# Side-chain swaps in a nanobody against a spruce dirigent protein

The target was a dirigent protein from Picea sitchensis, possibly a single domain of it.

Target sequence: MASSLLFPTLAMGMATLVMAAAGEGEMNMVFYMHDNLIRNNDETAFPVAGMNGSSSDPGKFGTLVVFSDVINERPQMNESNSHNIVGLAKGMYVNTNPVTGLHFLMVFTVVFQSKEYNGSSLEMQGTARFDQPTSEYAVVGGTGKFRFARGYALSTTESIYRGNAVMKLNTTFRTT

Starting nanobody (VHH): EVQLVESGGGLVQAGGSLRLSCVASGIDISDDILAWYRQPPGNERDWVATISERGSEYADSVKGRFTVSRDNAKNTLYLQMNSLEPEDTATYYCWDRMTNIWGQGTLVTVSS

Co-folded model of the target and the binder:
């Protein structure tokens, strides 16, 4: 089936994650995580706990946020992210910096919804450092087609506006 | 539209002081997250200091010698550098977290 997209594949005019070989036995994926903390009716991230009566401000030390963020191939922040969806990033982050509030422990699963990898996951953990242009997360595991995954993801900010962020994840990992 | 312009660099003898400025336009830096970075000759860009609404942090190599501050009325970020050492020689950049924009840099040379 010829697609009108840049990657003509199958069946369903949906986004296809482009895999590039980064080296022998390595896989590389580039995708965008859309974290919508404060928006009308389309929030993907919610503060759920915090220190002593201060549970709603992600910028405060100890605030815990639970999220289910869209992962797609689009860097642009917009209200409709239904196109080119690769999957979801599901997990939590907690503010771990008592001085500036700019460091977060990230723990999350990338659950793929693409045709080739539907239902497989990568498991990620590391520190998001909002006072630095790049953060690194470890790929600590995977499920399904990504069993035994180990690697890293480099996270850079594409944009931040009114509590919403788009983060580029450049992920490199091996499954063997 | 959004621009950060550093100034105040120059040649200074070890033990001296300089004050760098970073003037922002196209954004309001009140309650923004701003940082200073430096790139020594032939090296990668290193974090120096960050200022946010909640406080300031410093790299260990500059603690007690450098102070980051801002003047919201002038929309300007500052770096006060005291007790300068030759190892502080670098191009200094300001960086805005909200826009991910860098300035073009200002050169600081510390002679022994």
């Amino acid at each position: 089936m010829a697609s009108s997209l840049l990657f003509p594949t199958l069946a369903m005019g949906m986004a296809t994650l482009v895999m590039a070989a980064a080296g022998e036995g390595e896989m590389n994926m580039v995708f965008y995580m859309h974290d919508n903390l404060i928006r009308n009716n389309d929030e993907t991230a919610f503060p759920v706990a915090g220190m002593n009566g201060s549970s709603s401000d992600p910028g405060k030390f100890g605030t815990l946020v639970v999220f289910s963020d869209v992962i797609n191939e689009r860097p642009q922040m917009n209200e409709s992210n239904s196109h080119n969806i690769v999957g979801l990033a599901k997990g939590m982050y907690v503010n771990t910096n008592p001085v500036t509030g700019l460091h977060f422990l990230m723990v999350f699963t990338v659950v793929f919804q693409s045709k080739e990898y539907n239902g497989s996951s990568l498991e990620m953990q590391g520190t998001a450092r909002f006072d630095q242009p790049t953060s690194e997360y470890a790929v600590v595991g995977g499920t399904g087609k990504f069993r035994f995954a180990r690697g890293y993801a480099l996270s850079t900010t594409e944009s931040i506006y009114r509590g919403n962020a788009v983060m580029k994840l450049n992920t490199t990992f091996r499954t063997t | 539209e959004v621009q950060l312009v550093e100034s105040g660099g120059g040649l200074v003898q070890a033990g001296g002081s300089l004050r760098l400025s970073c003037v922002a336009s196209g954004i309001d830096i009140s309650d923004d997250i701003l940082a200073w970075y430096r790139q020594p000759p032939g090296n990668e860009r290193d974090w120096v200091a960050t200022i946010s609404e909640r406080g300031s942090e410093y790299a260990d190599s500059v603690k007690g010698r450098f102070t980051v501050s801002r003047d919201n009325a002038k929309n300007t970020l500052y770096l006060q550098m005291n007790s300068l050492e030759p190892e502080d020689t670098a191009t200094y950049y300001c960086w805005d977290r909200m826009t991910n924009i860098w300035g073009q840099g200002t050169l600081v040379t510390v002679s022994s």

Residues are numbered sequentially along each chain, not by an antibody scheme. All structures and outcomes came from computer predictions, and none was measured.

The starting design sat mostly on target loops. In CDR2, R54 formed a salt bridge with target D57, E57 hydrogen-bonded to target N97 and T100, and T50 rested against target D131. CDR1's I33 met target L102. In CDR3, W95 covered target D131, Q132 and P133, R97 hydrogen-bonded to target T157 and the F130 backbone, and M98 touched target I160. From the framework, Y37 bonded to the target's D131 backbone and W102 lay against its P133.

Each trial altered the baseline, meaning the best design so far, and was compared with it.

## Trial 1: S30E/T50S/R54Y

The triple swap S30E/T50S/R54Y scored above the starting design. Y54 traded arginine's salt bridge with target D57 and hydrogen bond to the G59 backbone for a hydrogen bond to D57, lying along D57, G59 and K60. S50 added a hydrogen bond to target D131, while CDR1 position 30 had no lasting contact before or after. Binder S52 settled against target T100 and L102, and binder R97 lost its bond to the F130 backbone. This trial alone could not divide the credit, and all three swaps entered the baseline.

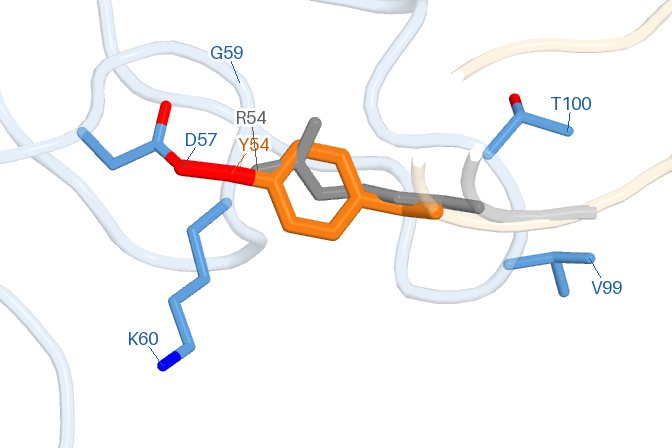
R54Y near target D57, G59 and K60, with the old side chain gray, the new one orange and target residues blue. The close-ups each come from a single predicted structure, whose polar contacts are dashed; the description keeps to bonds found in a majority of the models.

## Trial 2: R97F

With R97F in CDR3, computed binding went down sharply. The arginine had lain against target F130 and I160 and hydrogen-bonded to T157, whereas the variant could not be placed reliably. A rigid ring probably could not replace that flexible reach and polar tip.

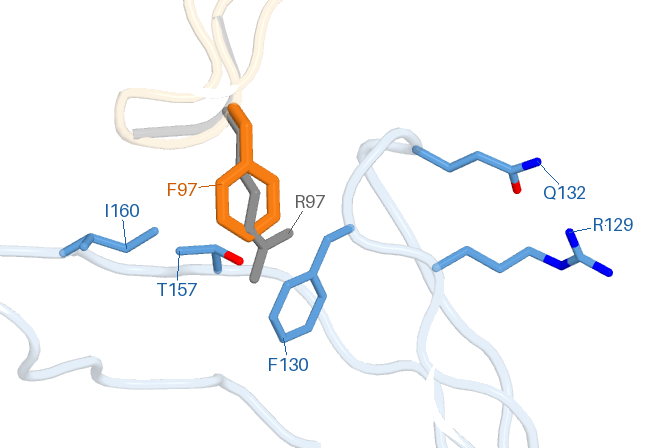
R97F overlaid on the earlier pose, near target F130, T157 and I160.

## Trial 3: S52G/R97Q/N100K

S52G/R97Q/N100K was predicted to impair binding severely, leaving no dependable pose. The swaps removed S52's hydrogen bond to the target T100 backbone, shortened and neutralized R97, and put a charge at binder position 100, which had only grazed target P133 and T157. Their effects could not be separated here.

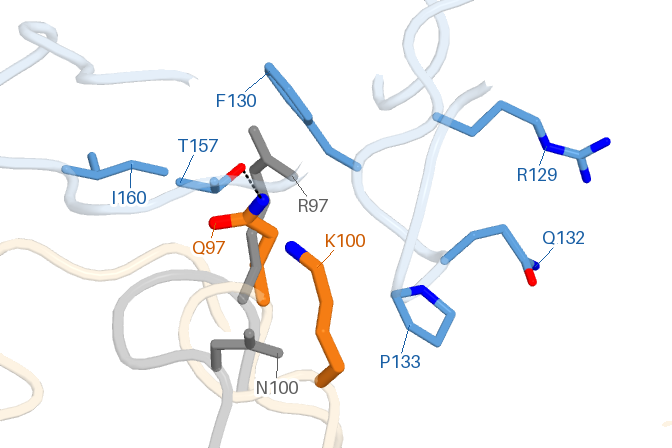
R97Q and N100K near target F130, P133 and T157.

## Trial 4: S52G

S52G alone scored about level with the baseline and was not kept. Glycine gave up the serine's contacts with target T100 and only brushed L102. Binder I33 gained contact with target D131, while R97 lost its bond to T157. The serine appeared dispensable, pointing to R97Q, N100K or the combination as the trouble in trial 3.

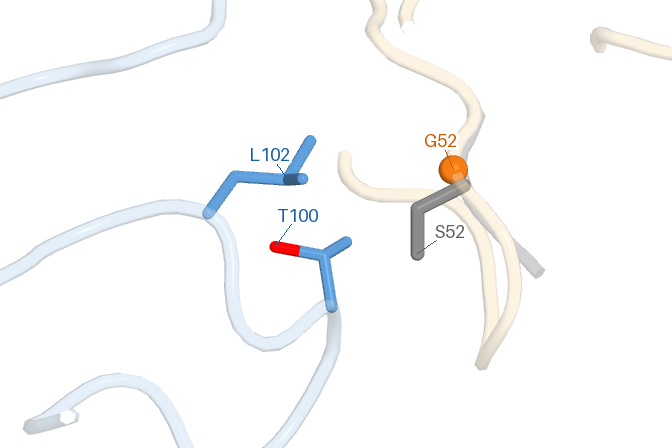
S52G beside target T100 and L102.

## Trial 5: Y54R

The reversion Y54R made the modelled interaction weaker. Arginine restored the salt bridge with target D57 and the bond to the G59 backbone, but lacked tyrosine's contact with K60. Binder R97 also regained its F130 backbone bond and left I160. This isolated a preference for tyrosine, perhaps because a ring covers the loop better and avoids placing a positive charge near target K60.

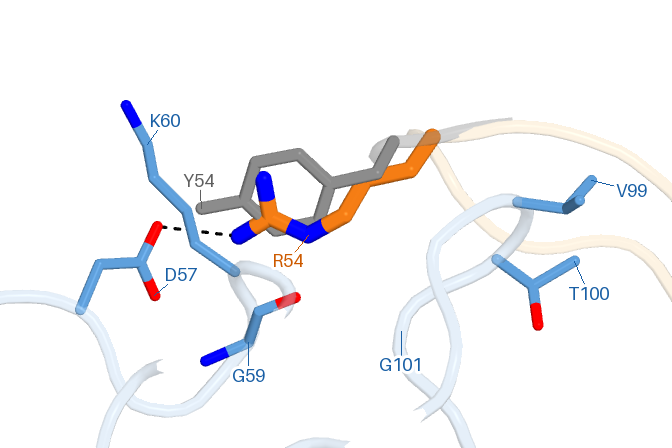
Y54R near target D57, G59 and K60.

## Trial 6: S50R/Y54G/G55P

Computed binding fell steeply with S50R/Y54G/G55P, all in CDR2, and no trustworthy pose emerged. A long arginine replaced the serine bonded to target D131, the tyrosine ring disappeared, and proline constrained the backbone near target V99 and T100. Any of these could have been responsible.

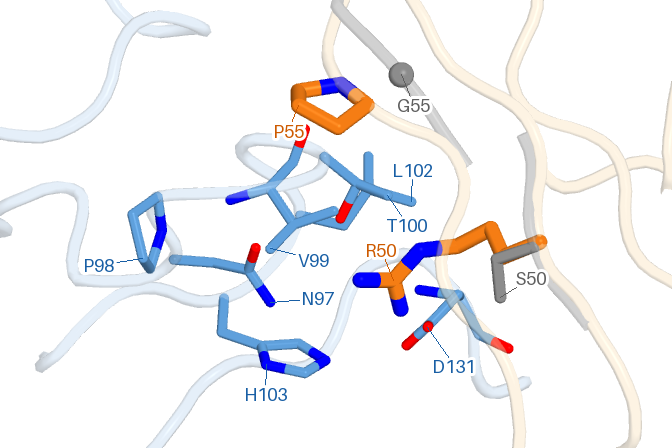
S50R and G55P overlaid on the earlier pose, near target V99, T100 and D131.

## Trial 7: E53D/S56T/N100S

E53D/S56T/N100S left computed binding essentially unchanged. The shorter D53 no longer sat near the like charge of target D57, T56 skimmed target V99 and T100 as serine had, and S100 only grazed target T157. These conservative swaps at marginal contacts were tolerated together but not carried forward.

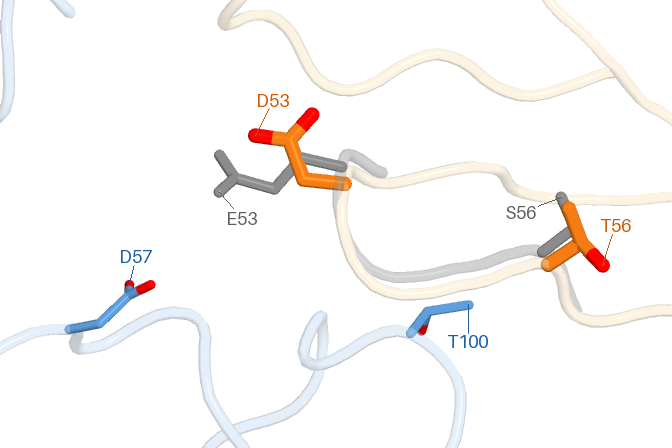
S56T and E53D near target T100 and D57.

## Trial 8: S56L

The S56L variant scored below the baseline. Leucine made no more than serine's glancing contact with target V99 and T100, and neighboring binder E57 lost its hydrogen bond to T100. The extra bulk may have disturbed CDR2 without burying useful surface.

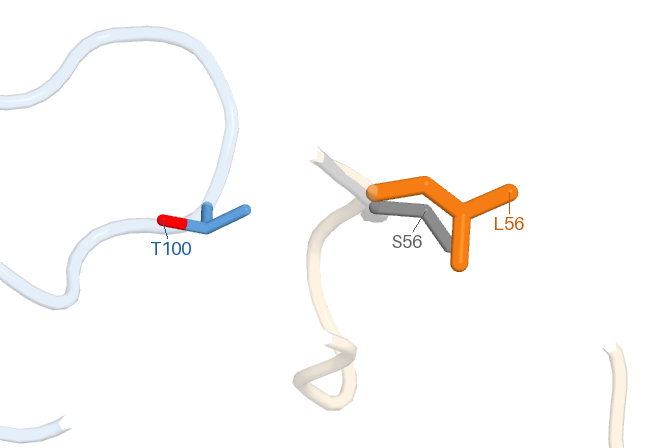
S56L beside target T100.

## Trial 9: E53K/E57S/M98Y

For E53K/E57S/M98Y, the modelled interaction got weaker. K53 turned a like-charge approach to target D57 into a salt bridge, and Y98 kept methionine's contact with target I160. S57, however, lost glutamate's hydrogen bonds to target N97 and T100 and its contact with V99. That loss plausibly outweighed the new salt bridge and the removal of a negative charge near target D131, though no swap was tested alone.

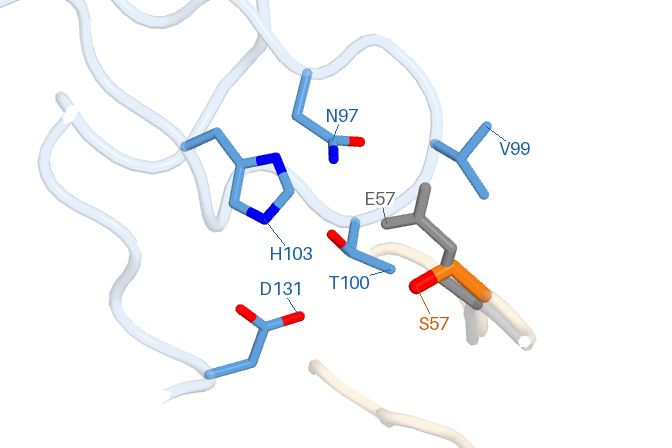
E57S near target N97, V99, T100 and D131.

## Trial 10: R97E

R97E scored far below the baseline and yielded no credible pose. Glutamate is shorter than arginine and cannot donate a hydrogen bond to target T157, and its charge may have been unwelcome near target D131. With R97F, this suggested a need for arginine's combination of length and hydrogen-bond donors.

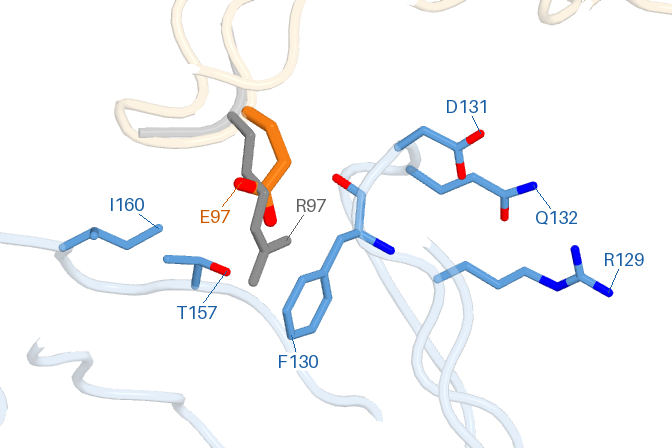
R97E overlaid on the earlier pose, near target F130, D131 and T157.

## Trial 11: A35V

A35V in CDR1 was predicted to improve binding greatly. Alanine had scarcely reached target D131, whereas valine rested against it, probably filling a gap. Binder G55 also gained a backbone-to-backbone hydrogen bond with target V99, while S52 left target L102 and R97 left I160. The gain may therefore reflect a resettled interface as well as the added methyl groups. This design became the baseline.

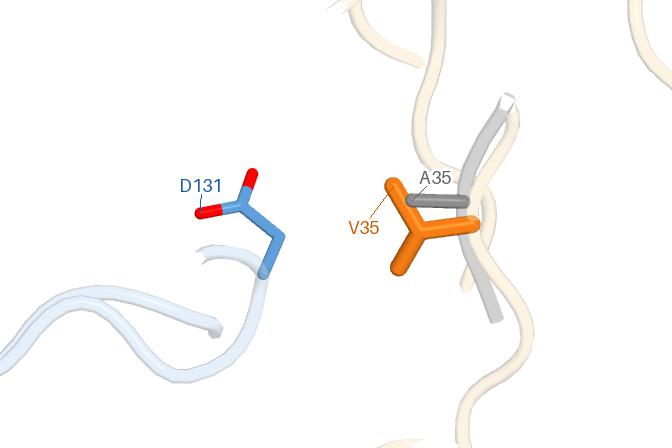
A35V beside target D131.

## Trial 12: Y54L/G55L/R97L

Y54L/G55L/R97L scored far below the new baseline, with no reliable placement. Leucines could not reproduce Y54's hydrogen bond to target D57 or R97's to T157 and the F130 backbone, a bond present again in this baseline. L55 also added bulk where glycine bonded to target V99. No single swap could be blamed.

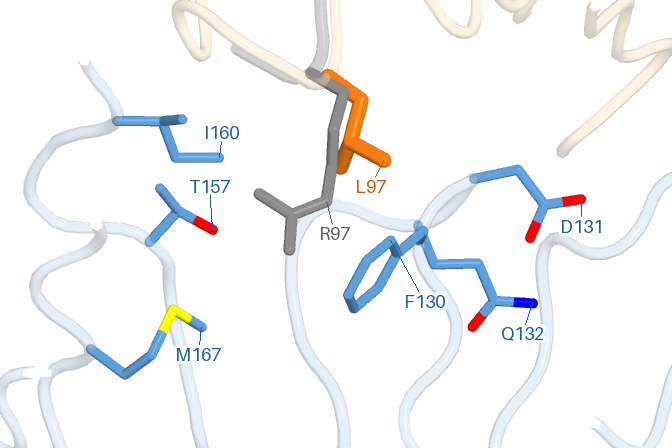
R97L overlaid on the earlier pose, near target F130, T157 and I160.

## Trial 13: S50L

On its own, S50L made the modelled interaction much weaker, and the pose became uncertain. Serine had fitted against target D131 and hydrogen-bonded to it. Since threonine had also been accommodated in the starting design, leucine was probably too large and nonpolar for this spot.

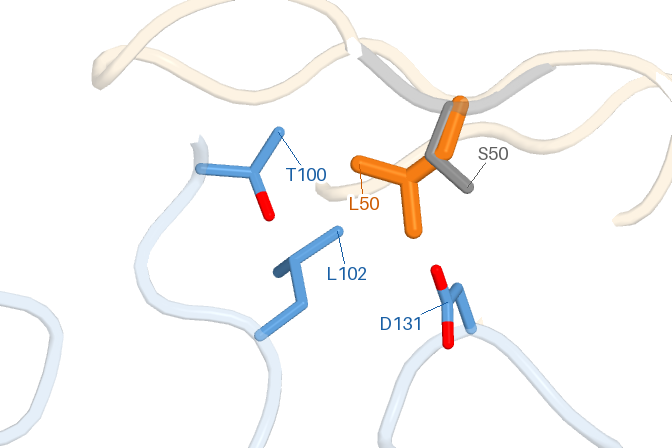
S50L overlaid on the earlier pose, near target T100, L102 and D131.

## Trial 14: I33Y

Computed binding dropped heavily with I33Y. Isoleucine had nestled against target L102 and F130, and the variant found no convincing pose. This hydrophobic patch may lack room for a long ring with a polar tip.

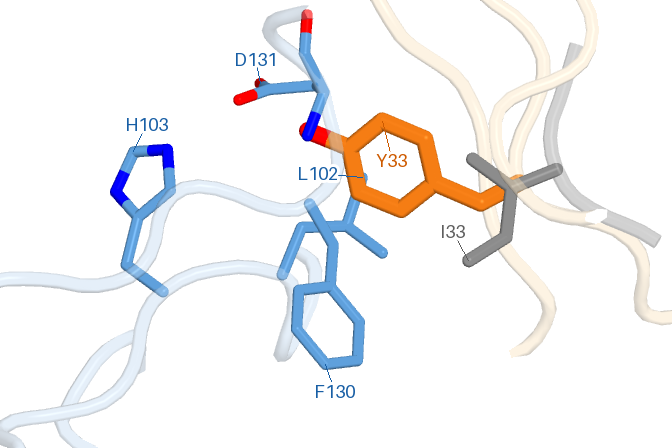
I33Y overlaid on the earlier pose, near target L102 and F130.

## Trial 15: Y54K/G55E/R97F

Y54K/G55E/R97F was predicted to impair binding greatly and could not be positioned with confidence. It replaced the ring against target G59, K60 and T100 and the glycine bonded to V99 with charged residues. R97F had already been damaging alone, so little could be inferred about the other swaps.

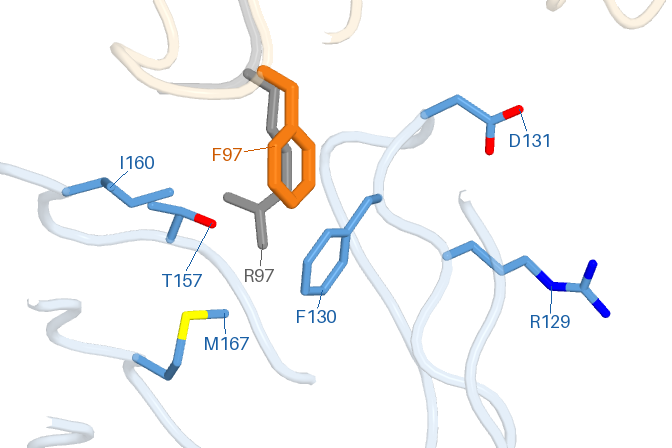
R97F overlaid on the earlier pose, near target F130, D131 and T157.

## Trial 16: S50R/S56L/R97G

The modelled interaction became far weaker with S50R/S56L/R97G, leaving no settled pose. Glycine removed the side chain that reached target F130 and T157, arginine may have crowded target D131 despite its opposite charge, and S56L had already scored lower alone. All three could have contributed.

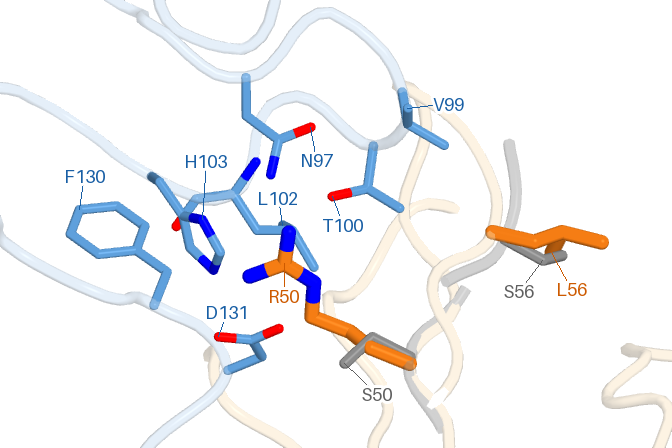
S50R and S56L overlaid on the earlier pose, near target V99, T100 and D131.

## Trial 17: S50E/Y54F/N100G

With S50E/Y54F/N100G, computed binding went down by a wide margin, and no dependable pose was found. E50 would put a larger, negative side chain beside target D131, and F54 lacked the hydroxyl that bonded to target D57. Binder N100 had no lasting target contact. Position 50 was a likely cause, but the value of the tyrosine hydroxyl remained unresolved.

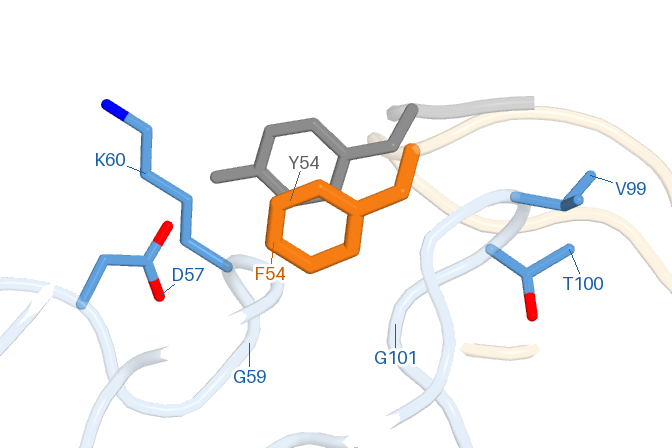
Y54F overlaid on the earlier pose, near target D57, G59 and K60.

## The best design

The best design came from trial 11 and carried S30E/A35V/T50S/R54Y. It scored far above the start, with a moderately confident predicted interface.

Final sequence: EVQLVESGGGLVQAGGSLRLSCVASGIDIEDDILVWYRQPPGNERDWVASISEYGSEYADSVKGRFTVSRDNAKNTLYLQMNSLEPEDTATYYCWDRMTNIWGQGTLVTVSS

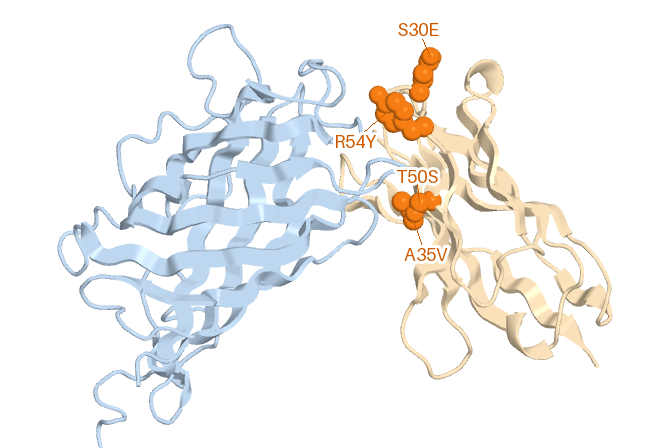
The final complex, with the target pale blue, the binder pale orange and side chains that differ from the start as orange spheres.

## What this target wants from a binder

The predictions favor a close fit around target D131, with valine at binder position 35 and a small polar residue such as serine at 50. Binder Y37, W95 and W102 completed the contacts along target D131 to P133, though none was varied. The predictions also favor R97 reaching target F130 and T157, compact hydrophobic I33 against target L102 and F130, and tyrosine over arginine at 54 for the target's D57 to K60 loop. Less certainly, they support keeping binder G55 and E57 against the target's N97 to T100 loop.

The swaps to avoid on this evidence are replacements of R97, bulk at binder positions 33, 50 and 56, and probably a charge at 50. Binder position 52 tolerated glycine, and 53, 56 and 100 accepted conservative changes. Salt bridges alone were a poor guide, since both swaps that introduced one with target D57 came in designs with weaker predicted binding.